Client: My target is the CRISPR-associated protein Cas2 from Alphaproteobacteria, possibly just one domain of it, and my binder is a nanobody.

Target: MAYFMINYDLEKSKDYQKLITELERLGAAKAALSSWFVELDNTTSEVRDHLSGFVDDDDILIVTAFITKPRYTRMKTPGHNWLNDRFN

Starting nanobody: QVQLVESGGGLVQAGGSLRLACIASGRIFSSYAIAWFRQAPGKEREFVAAIRLSGGRTYYGESVKGRFTISRDNAKNTVYLQMNRLKPEDTAVYFCAALKLIPRPAYQGKGADFWGQGTQVTVSS

Modelled complex:
């Protein structure tokens, strides 16, 4: 089991709805406009390879595995709750 | 493309047992999992059990843990759900599904990547 942060580059003219719908389907929690947390029993490469099918070839998609609780100043409520549920 | 075919559903008395089978075919990679979901009338589809194709790690929903066992026959590309000590609340349509990624069962998304047609399980009191 691993924690991942998913980041993409949000441009006003780009439609990331395919990626967002897939992240919601996987139970991911929105942390910021273009940042999500998700918990998956997969390698980082498996996550990247799967999610890459939901963006265009020239889109930015970053998948980061993490172990320690991220520090932040502000966060969207779903992401905040997601972290508190998993970290003491 | 993945194709999933369920079998083994039926009517059984409470306390009884039933074995579901799911035959998976098509483009299936070892990183996938095969899962069972169920949907009772008027309720949302819920996770039941899953097995990773590589390594055979198993996952169970809390309501079935200890009563249901998921297993795989590697030679036949078939996944089984052995359901023991069945209760009326286990009554549902049971769907075989394939997961390209494996979310934690308590946090899993609203669906899998590929679905079978479902098989009815009815547990009478």
């Amino acid at each position: 089991m691993a924690y991942f942060m998913i980041n993409y580059d949000l441009e006003k003219s780009k439609d990331y709805q395919k990626l967002i719908t897939e992240l919601e389907r996987l139970g991911a929690a929105k942390a910021a406009l273009s940042s999500w947390f998700v918990e998956l029993d997969n390698t980082t490469s498996e996550v990247r390879d799967h999610l890459s099918g939901f963006v265009d070839d020239d889109d930015i998609l970053i998948v980061t595995a993490f172990i320690t609780k991220p520090r932040y100043t502000r966060m969207k409520t779903p992401g905040h709750n997601w972290l508190n549920d998993r970290f003491n | 493309q993945v194709q999933l075919v369920e079998s083994g559903g039926g009517l059984v008395q409470a306390g009884g047992s039933l074995r579901l089978a799911c035959i998976a075919s098509g483009r299936i990679f070892s990183s996938y999992a095969i899962a069972w979901f169920r949907q009772a009338p008027g309720k949302e589809r819920e996770f039941v059990a899953a097995i990773r194709l590589s390594g055979g790690r198993t996952y169970y929903g809390e309501s079935v843990k200890g009563r249901f066992t998921i297993s795989r026959d590697n030679a036949k590309n078939t996944v089984y759900l052995q359901m023991n000590r069945l209760k009326p609340e286990d009554t549902a349509v049971y769907f075989c599904a394939a997961l390209k990624l494996i979310p934690r069962p308590a946090y899993q998304g609203k669906g899998a990547d590929f679905w079978g047609q479902g098989t009815q399980v009815t547990v009478s009191s």

Where is the site?

Consultant: It spans the target's helical residues E22, E24, R25, L26, E46, V47 and H50, strand residues E39 and L40, and loop residues M1, G27, D41 and N42. The nanobody approaches mainly through CDR2 and CDR3. Numbering runs sequentially along each chain, without an antibody scheme. All structures and outcomes here are computed, with no experimental confirmation.

Client: The mutations are all in the nanobody, and the start is our first incumbent. What do Y107Q and D113Y do to predicted affinity?

Consultant: They lower it. In CDR3, Y107 grazes the target's L26, while D113 forms a salt bridge with its R25, near the like-charged E22. The variant cannot be placed reliably, so its contacts are unknown.

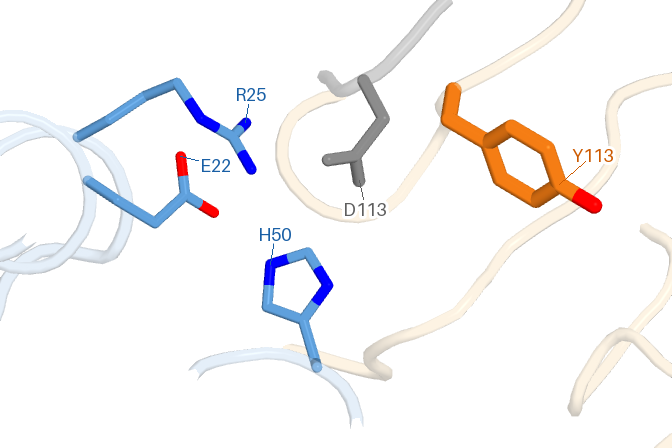
D113Y beside target E22, R25 and H50, with old side chains gray, new ones orange and target residues blue in the close-ups. Throughout, dashed lines are the polar contacts of just the one model drawn; only those that persist from model to model count as bonds in the text.

Client: Characterise the predicted binding outcome of G111Q.

Consultant: Essentially unchanged, so the incumbent stays. This CDR3 position hydrogen-bonds to the target's R25 through its backbone, which glutamine does just as glycine does.

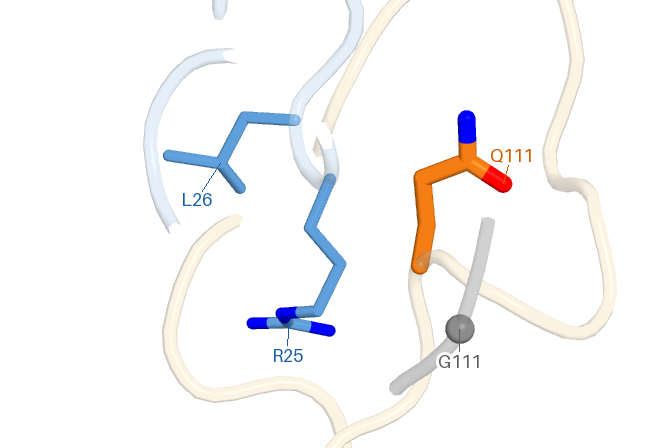
G111Q with target R25 and L26.

Client: I'm deciding whether to order Q108A. Is it expected to bind better or worse than the incumbent?

Consultant: Better, and it becomes the incumbent. Q108 in CDR3 only brushes the target's G27, and alanine makes no lasting contact, so the contacts leave the gain unexplained.

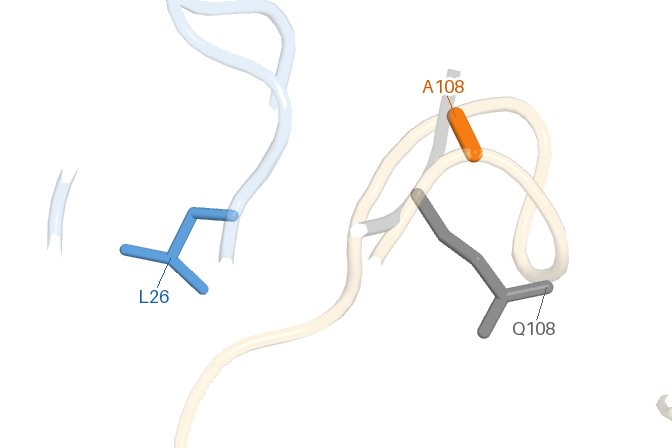
Q108A near target L26.

Client: What do K100Y and D113N do to affinity?

Consultant: They are predicted to lower it. Tyrosine rests against the target's H50, as lysine does. Neutral N113 gives up the R25 salt bridge for glancing contacts. That loss may contribute, but the two mutations cannot be separated.

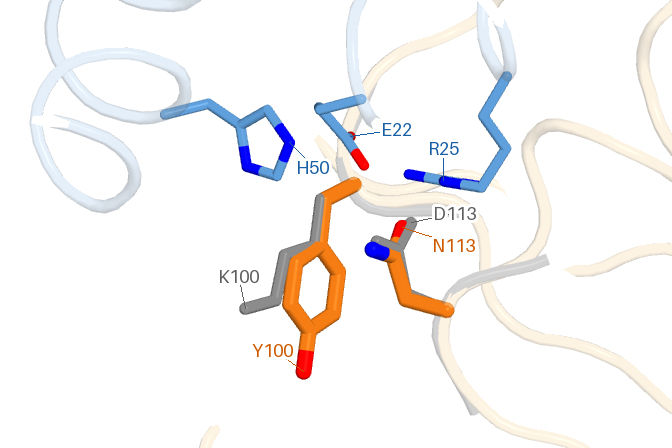
K100Y and D113N with target E22, R25 and H50.

Client: Characterise the outcome of Y107R with G111A.

Consultant: Improved binding in the prediction, and both carry forward. Y107 has no stable contact in the incumbent, whereas arginine hydrogen-bonds to the target's backbone at E24 and R25 and lies against G27. A111 keeps the backbone bond to R25 and adds contact with L26, which suits a methyl group. Either mutation could be responsible.

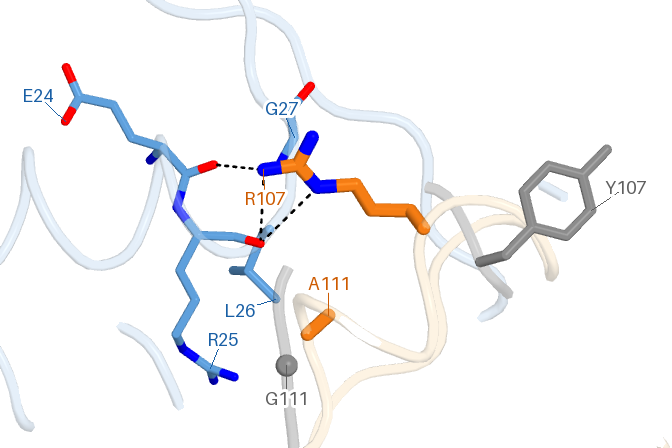
Y107R and G111A with target E24, R25, L26 and G27.

Client: Should I expect F29L with G55D to bind better or worse?

Consultant: Better; this is the new incumbent. Neither position, in CDR1 and CDR2 respectively, contacts the target steadily before or after. The nanobody's R52 does switch its salt bridge from the target's E46 to D41, suggesting an indirect effect.

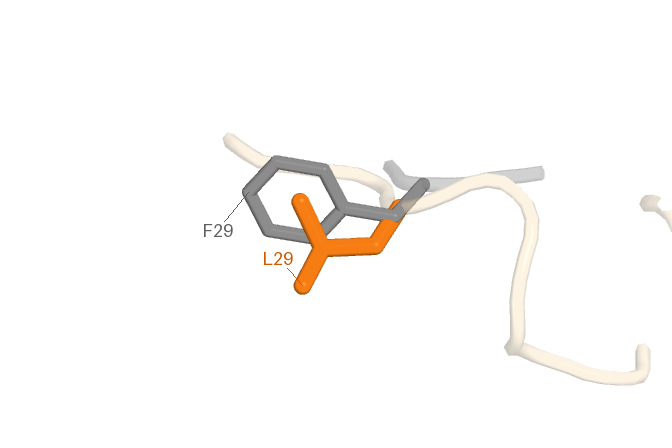
F29L, with no target residue close enough to draw.

Client: What do I102L and R107V do to predicted affinity?

Consultant: Nothing meaningful, so neither is kept. Leucine preserves this CDR3 position's backbone bonds to the target's D41 and N42, and still leans on D41. Valine loses arginine's hydrogen bonds but retains contact with L26. Meanwhile the nanobody's P103 settles against L40 and its K110 backbone bonds to R25, perhaps compensating.

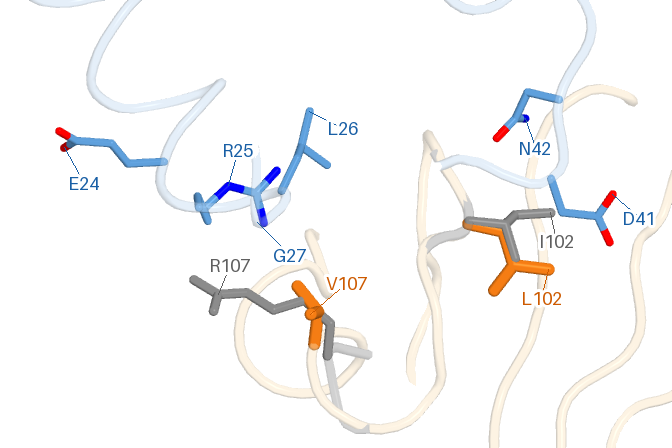
I102L and R107V with target E24, R25, L26, G27, D41 and N42.

Client: Characterise the outcome of R107D with D113Q.

Consultant: Impaired binding, as modelled. Aspartate cannot donate arginine's hydrogen bonds to the target's backbone and only skims R25, L26 and G27. Q113 touches R25 without a salt bridge. Either loss, or their sum, could explain the drop.

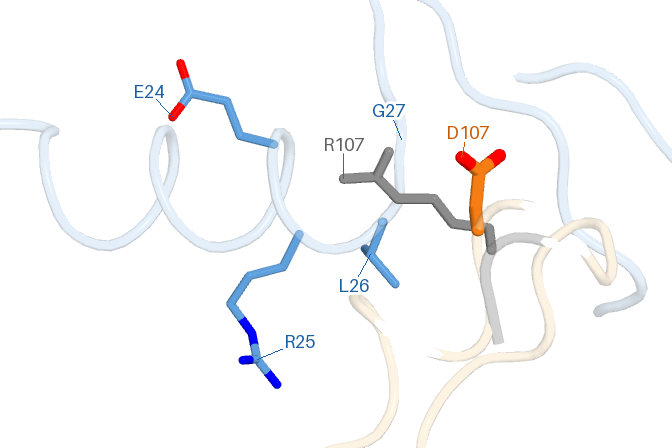
R107D with target E24, R25, L26 and G27.

Client: Would R52A with L101H be a better or worse order than the incumbent?

Consultant: Far worse for predicted binding, with no dependable pose. In the incumbent, R52 holds the target's D41 by a salt bridge and a bond to its backbone, and alanine can supply neither. L101 in CDR3 nestles among L26, L40, N42, V47 and H50, a largely hydrophobic patch that may not suit a polar ring.

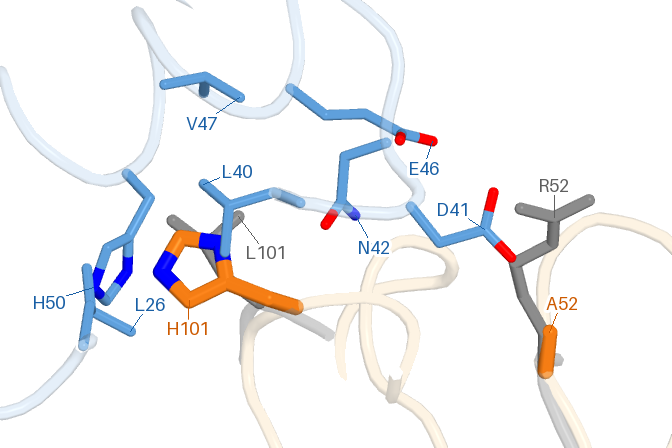
L101H and R52A laid onto the earlier design's pose, with target L26, L40, D41, N42, E46, V47 and H50.

Client: What do L101Y and P103E do to affinity?

Consultant: They lower it sharply in the prediction, and the binding position becomes uncertain. Tyrosine may be too bulky for leucine's patch. P103 only lightly touches the target, but glutamate would loosen the loop and bring negative charge near the target's E39.

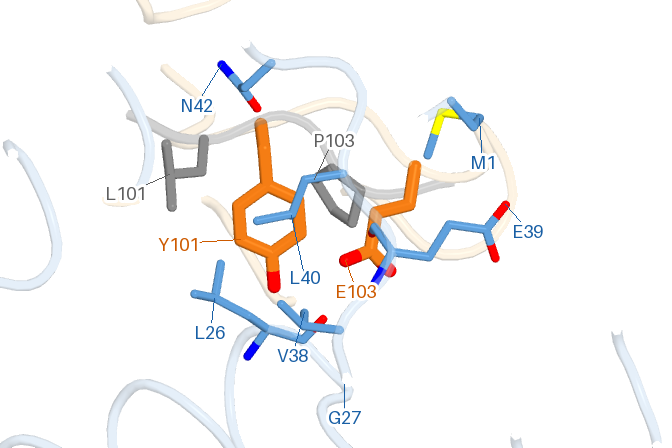
L101Y and P103E laid onto the earlier design's pose, with target M1, L26, G27, V38, E39, L40 and N42.

Client: Characterise the outcome of I102Y.

Consultant: Greatly impaired binding is predicted. The backbone bonds to the target's D41 and N42 survive, tyrosine adds contact with N42, and the nanobody's P103 meets L40. However, R57 in CDR2 loses its salt bridge with D41. I infer that the large ring disturbs the arrangement around that aspartate.

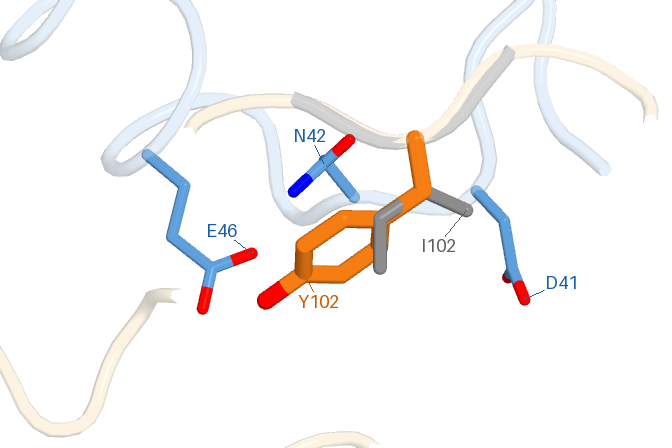
I102Y with target D41, N42 and E46.

Client: I'm weighing R52K with L101F. Better or worse?

Consultant: Predicted binding is much worse, and no trustworthy pose emerges. Lysine keeps the charge but lacks arginine's forked hydrogen-bonding group for the target's D41. Phenylalanine stays hydrophobic but is larger and flatter than leucine. Shape may matter at either position.

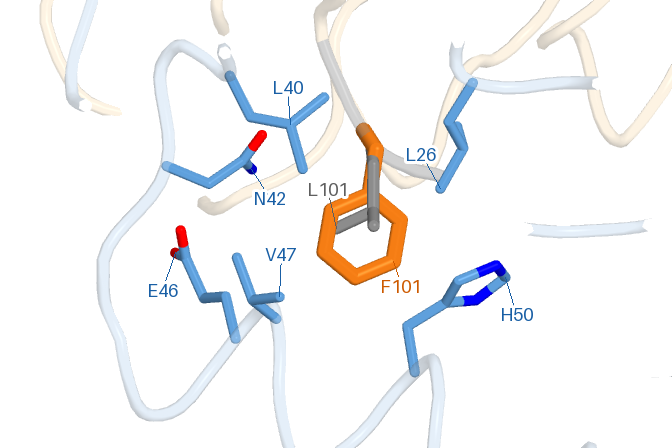
L101F with target L26, L40, N42, E46, V47 and H50.

Client: What do R57K and A112V do to predicted affinity?

Consultant: They raise it, and both join the incumbent. Lysine retains the salt bridge with the target's D41, and valine in CDR3 retains alanine's backbone bond to R25. With the same contacts on both sides, the reason is unclear.

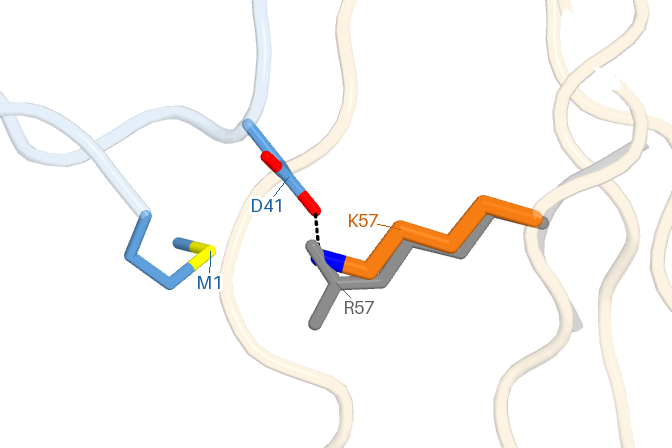
R57K with target M1 and D41.

Client: Characterise the outcome of R104W with D113E.

Consultant: Severely impaired binding in the model, without a credible placement. R104 in CDR3 lies along the target's M1 and E39 and pairs with E39's charge, which tryptophan cannot do. E113 remains acidic but is longer, and might fit less well between R25 and E22.

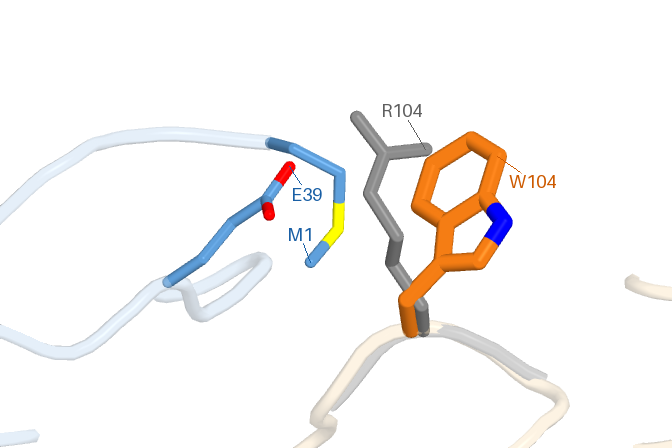
R104W with target M1 and E39.

Client: Is L101Y with V112I expected to bind better or worse?

Consultant: Far worse, with the pose unresolved. V112 bonds to the target's R25 through its backbone, which isoleucine could in principle do too. Suspicion falls on putting a ring in L101's hydrophobic patch, a recurring feature of large drops, though always with a second mutation.

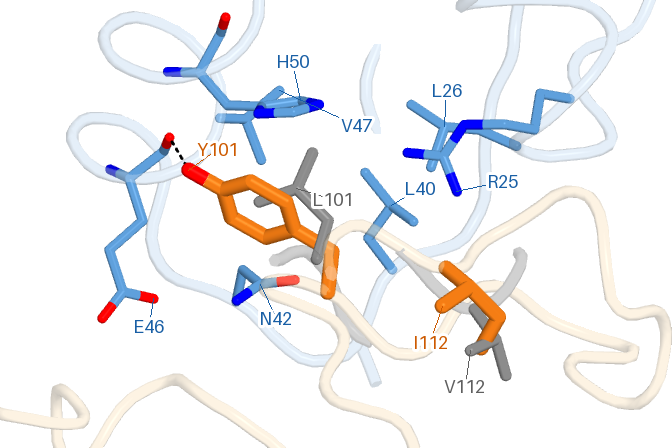
L101Y and V112I with target R25, L26, L40, N42, E46, V47 and H50.

Client: What does R107F do to affinity?

Consultant: Predicted affinity holds steady, and the incumbent stays. Phenylalanine loses arginine's bonds to the target's E24 and R25 and finds no regular partner. The loop adjusts: P103 meets L26, K110's backbone bonds to R25, and R104 trades its E39 salt bridge for a backbone bond. Arginine at 107 therefore looks replaceable.

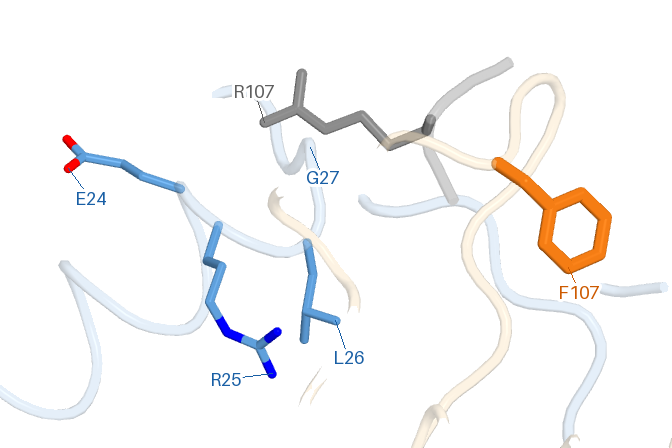
R107F with target E24, R25, L26 and G27.

Client: Characterise the outcome of Y59T with K100L.

Consultant: Strongly impaired binding is expected. Y59 in CDR2 hydrogen-bonds to the target's D41 and presses against it; the shorter threonine loses contact. L100 still touches H50, so losing the tyrosine is the likelier cause, though it is not isolated.

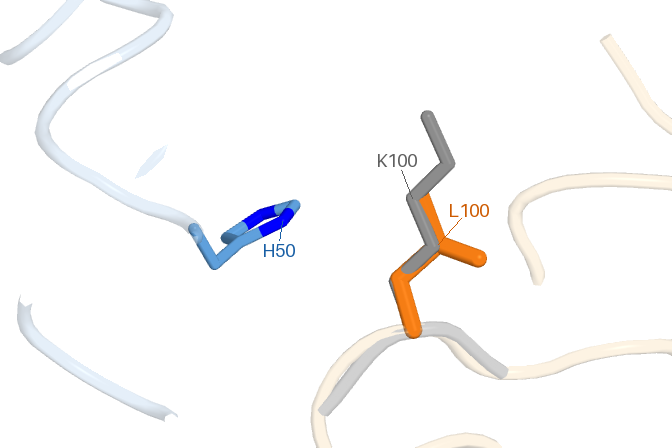
K100L with target H50.

Client: I'm considering ordering K100E with D113N. Better or worse?

Consultant: Neither; predicted binding is about the same, so it is not adopted. Glutamate keeps contact with the target's H50 and adds a hydrogen bond, while N113 loses the R25 salt bridge. Since D113N accompanies a drop when paired with K100Y, the new bond may offset a cost, or that tyrosine may itself be harmful.

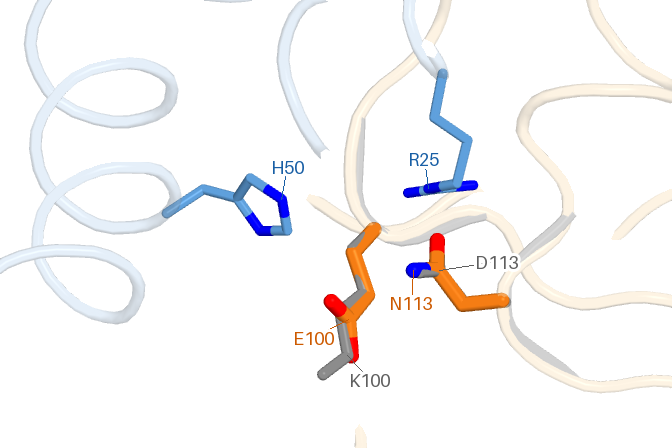
K100E and D113N with target R25 and H50.

Client: What do I102S and R104S do to predicted affinity?

Consultant: They lower it. S102 keeps the backbone bonds but no longer leans on the target's D41. S104 loses the E39 salt bridge and scarcely reaches M1. The nanobody's P103 gains contact with L40, apparently too little to replace the larger side chains.

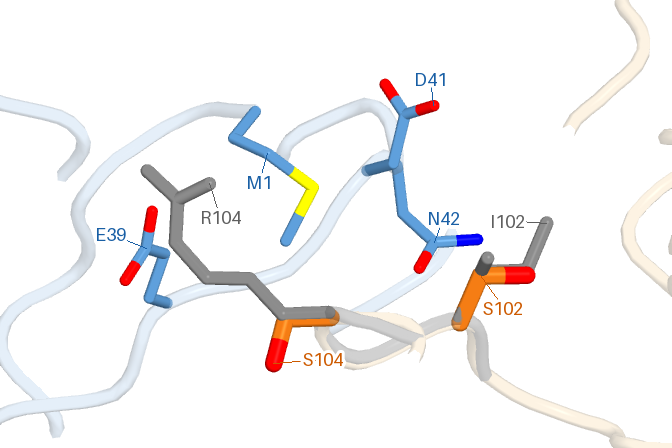
I102S and R104S with target M1, E39, D41 and N42.

Client: Which design is best overall?

Consultant: The incumbent carrying F29L, G55D, R57K, Y107R, Q108A, G111A and A112V. It is predicted to bind far better than the start, with a confidently modelled interface.

Final nanobody: QVQLVESGGGLVQAGGSLRLACIASGRILSSYAIAWFRQAPGKEREFVAAIRLSDGKTYYGESVKGRFTISRDNAKNTVYLQMNRLKPEDTAVYFCAALKLIPRPARAGKAVDFWGQGTQVTVSS

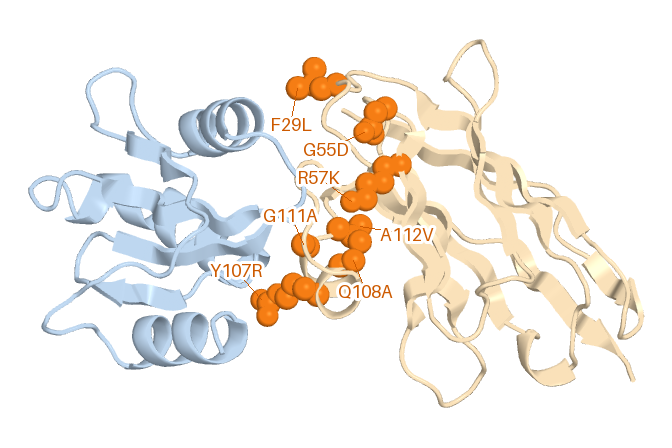
The whole final complex, with the target pale blue, the binder pale orange and side chains that differ from the start as orange spheres.

Client: What does this target want from a binder?

Consultant: The predictions favor surrounding the target's D41 with the nanobody's R52, a positive residue at 57 and Y59, while the backbone at 102 bonds to D41 and N42. That position suits isoleucine or leucine. They favor leucine at 101 for the patch formed by the target's L26, L40 and V47, and arginine at 104 beside M1 and E39.

At the target's R25, they favor backbone bonds from small residues at 111 and 112, although 111 also accepts glutamine. Aspartate is the safest choice at 113, but its salt bridge can be spared alongside E100, which bonds to H50. Position 107 tolerates arginine, valine or phenylalanine, and 108 favors alanine over glutamine.

The clearest thing to avoid is tyrosine at 102. On the evidence of paired mutations, the predictions also discourage rings at 101, replacing R52, Y59 or R104, and shrinking 102 to serine.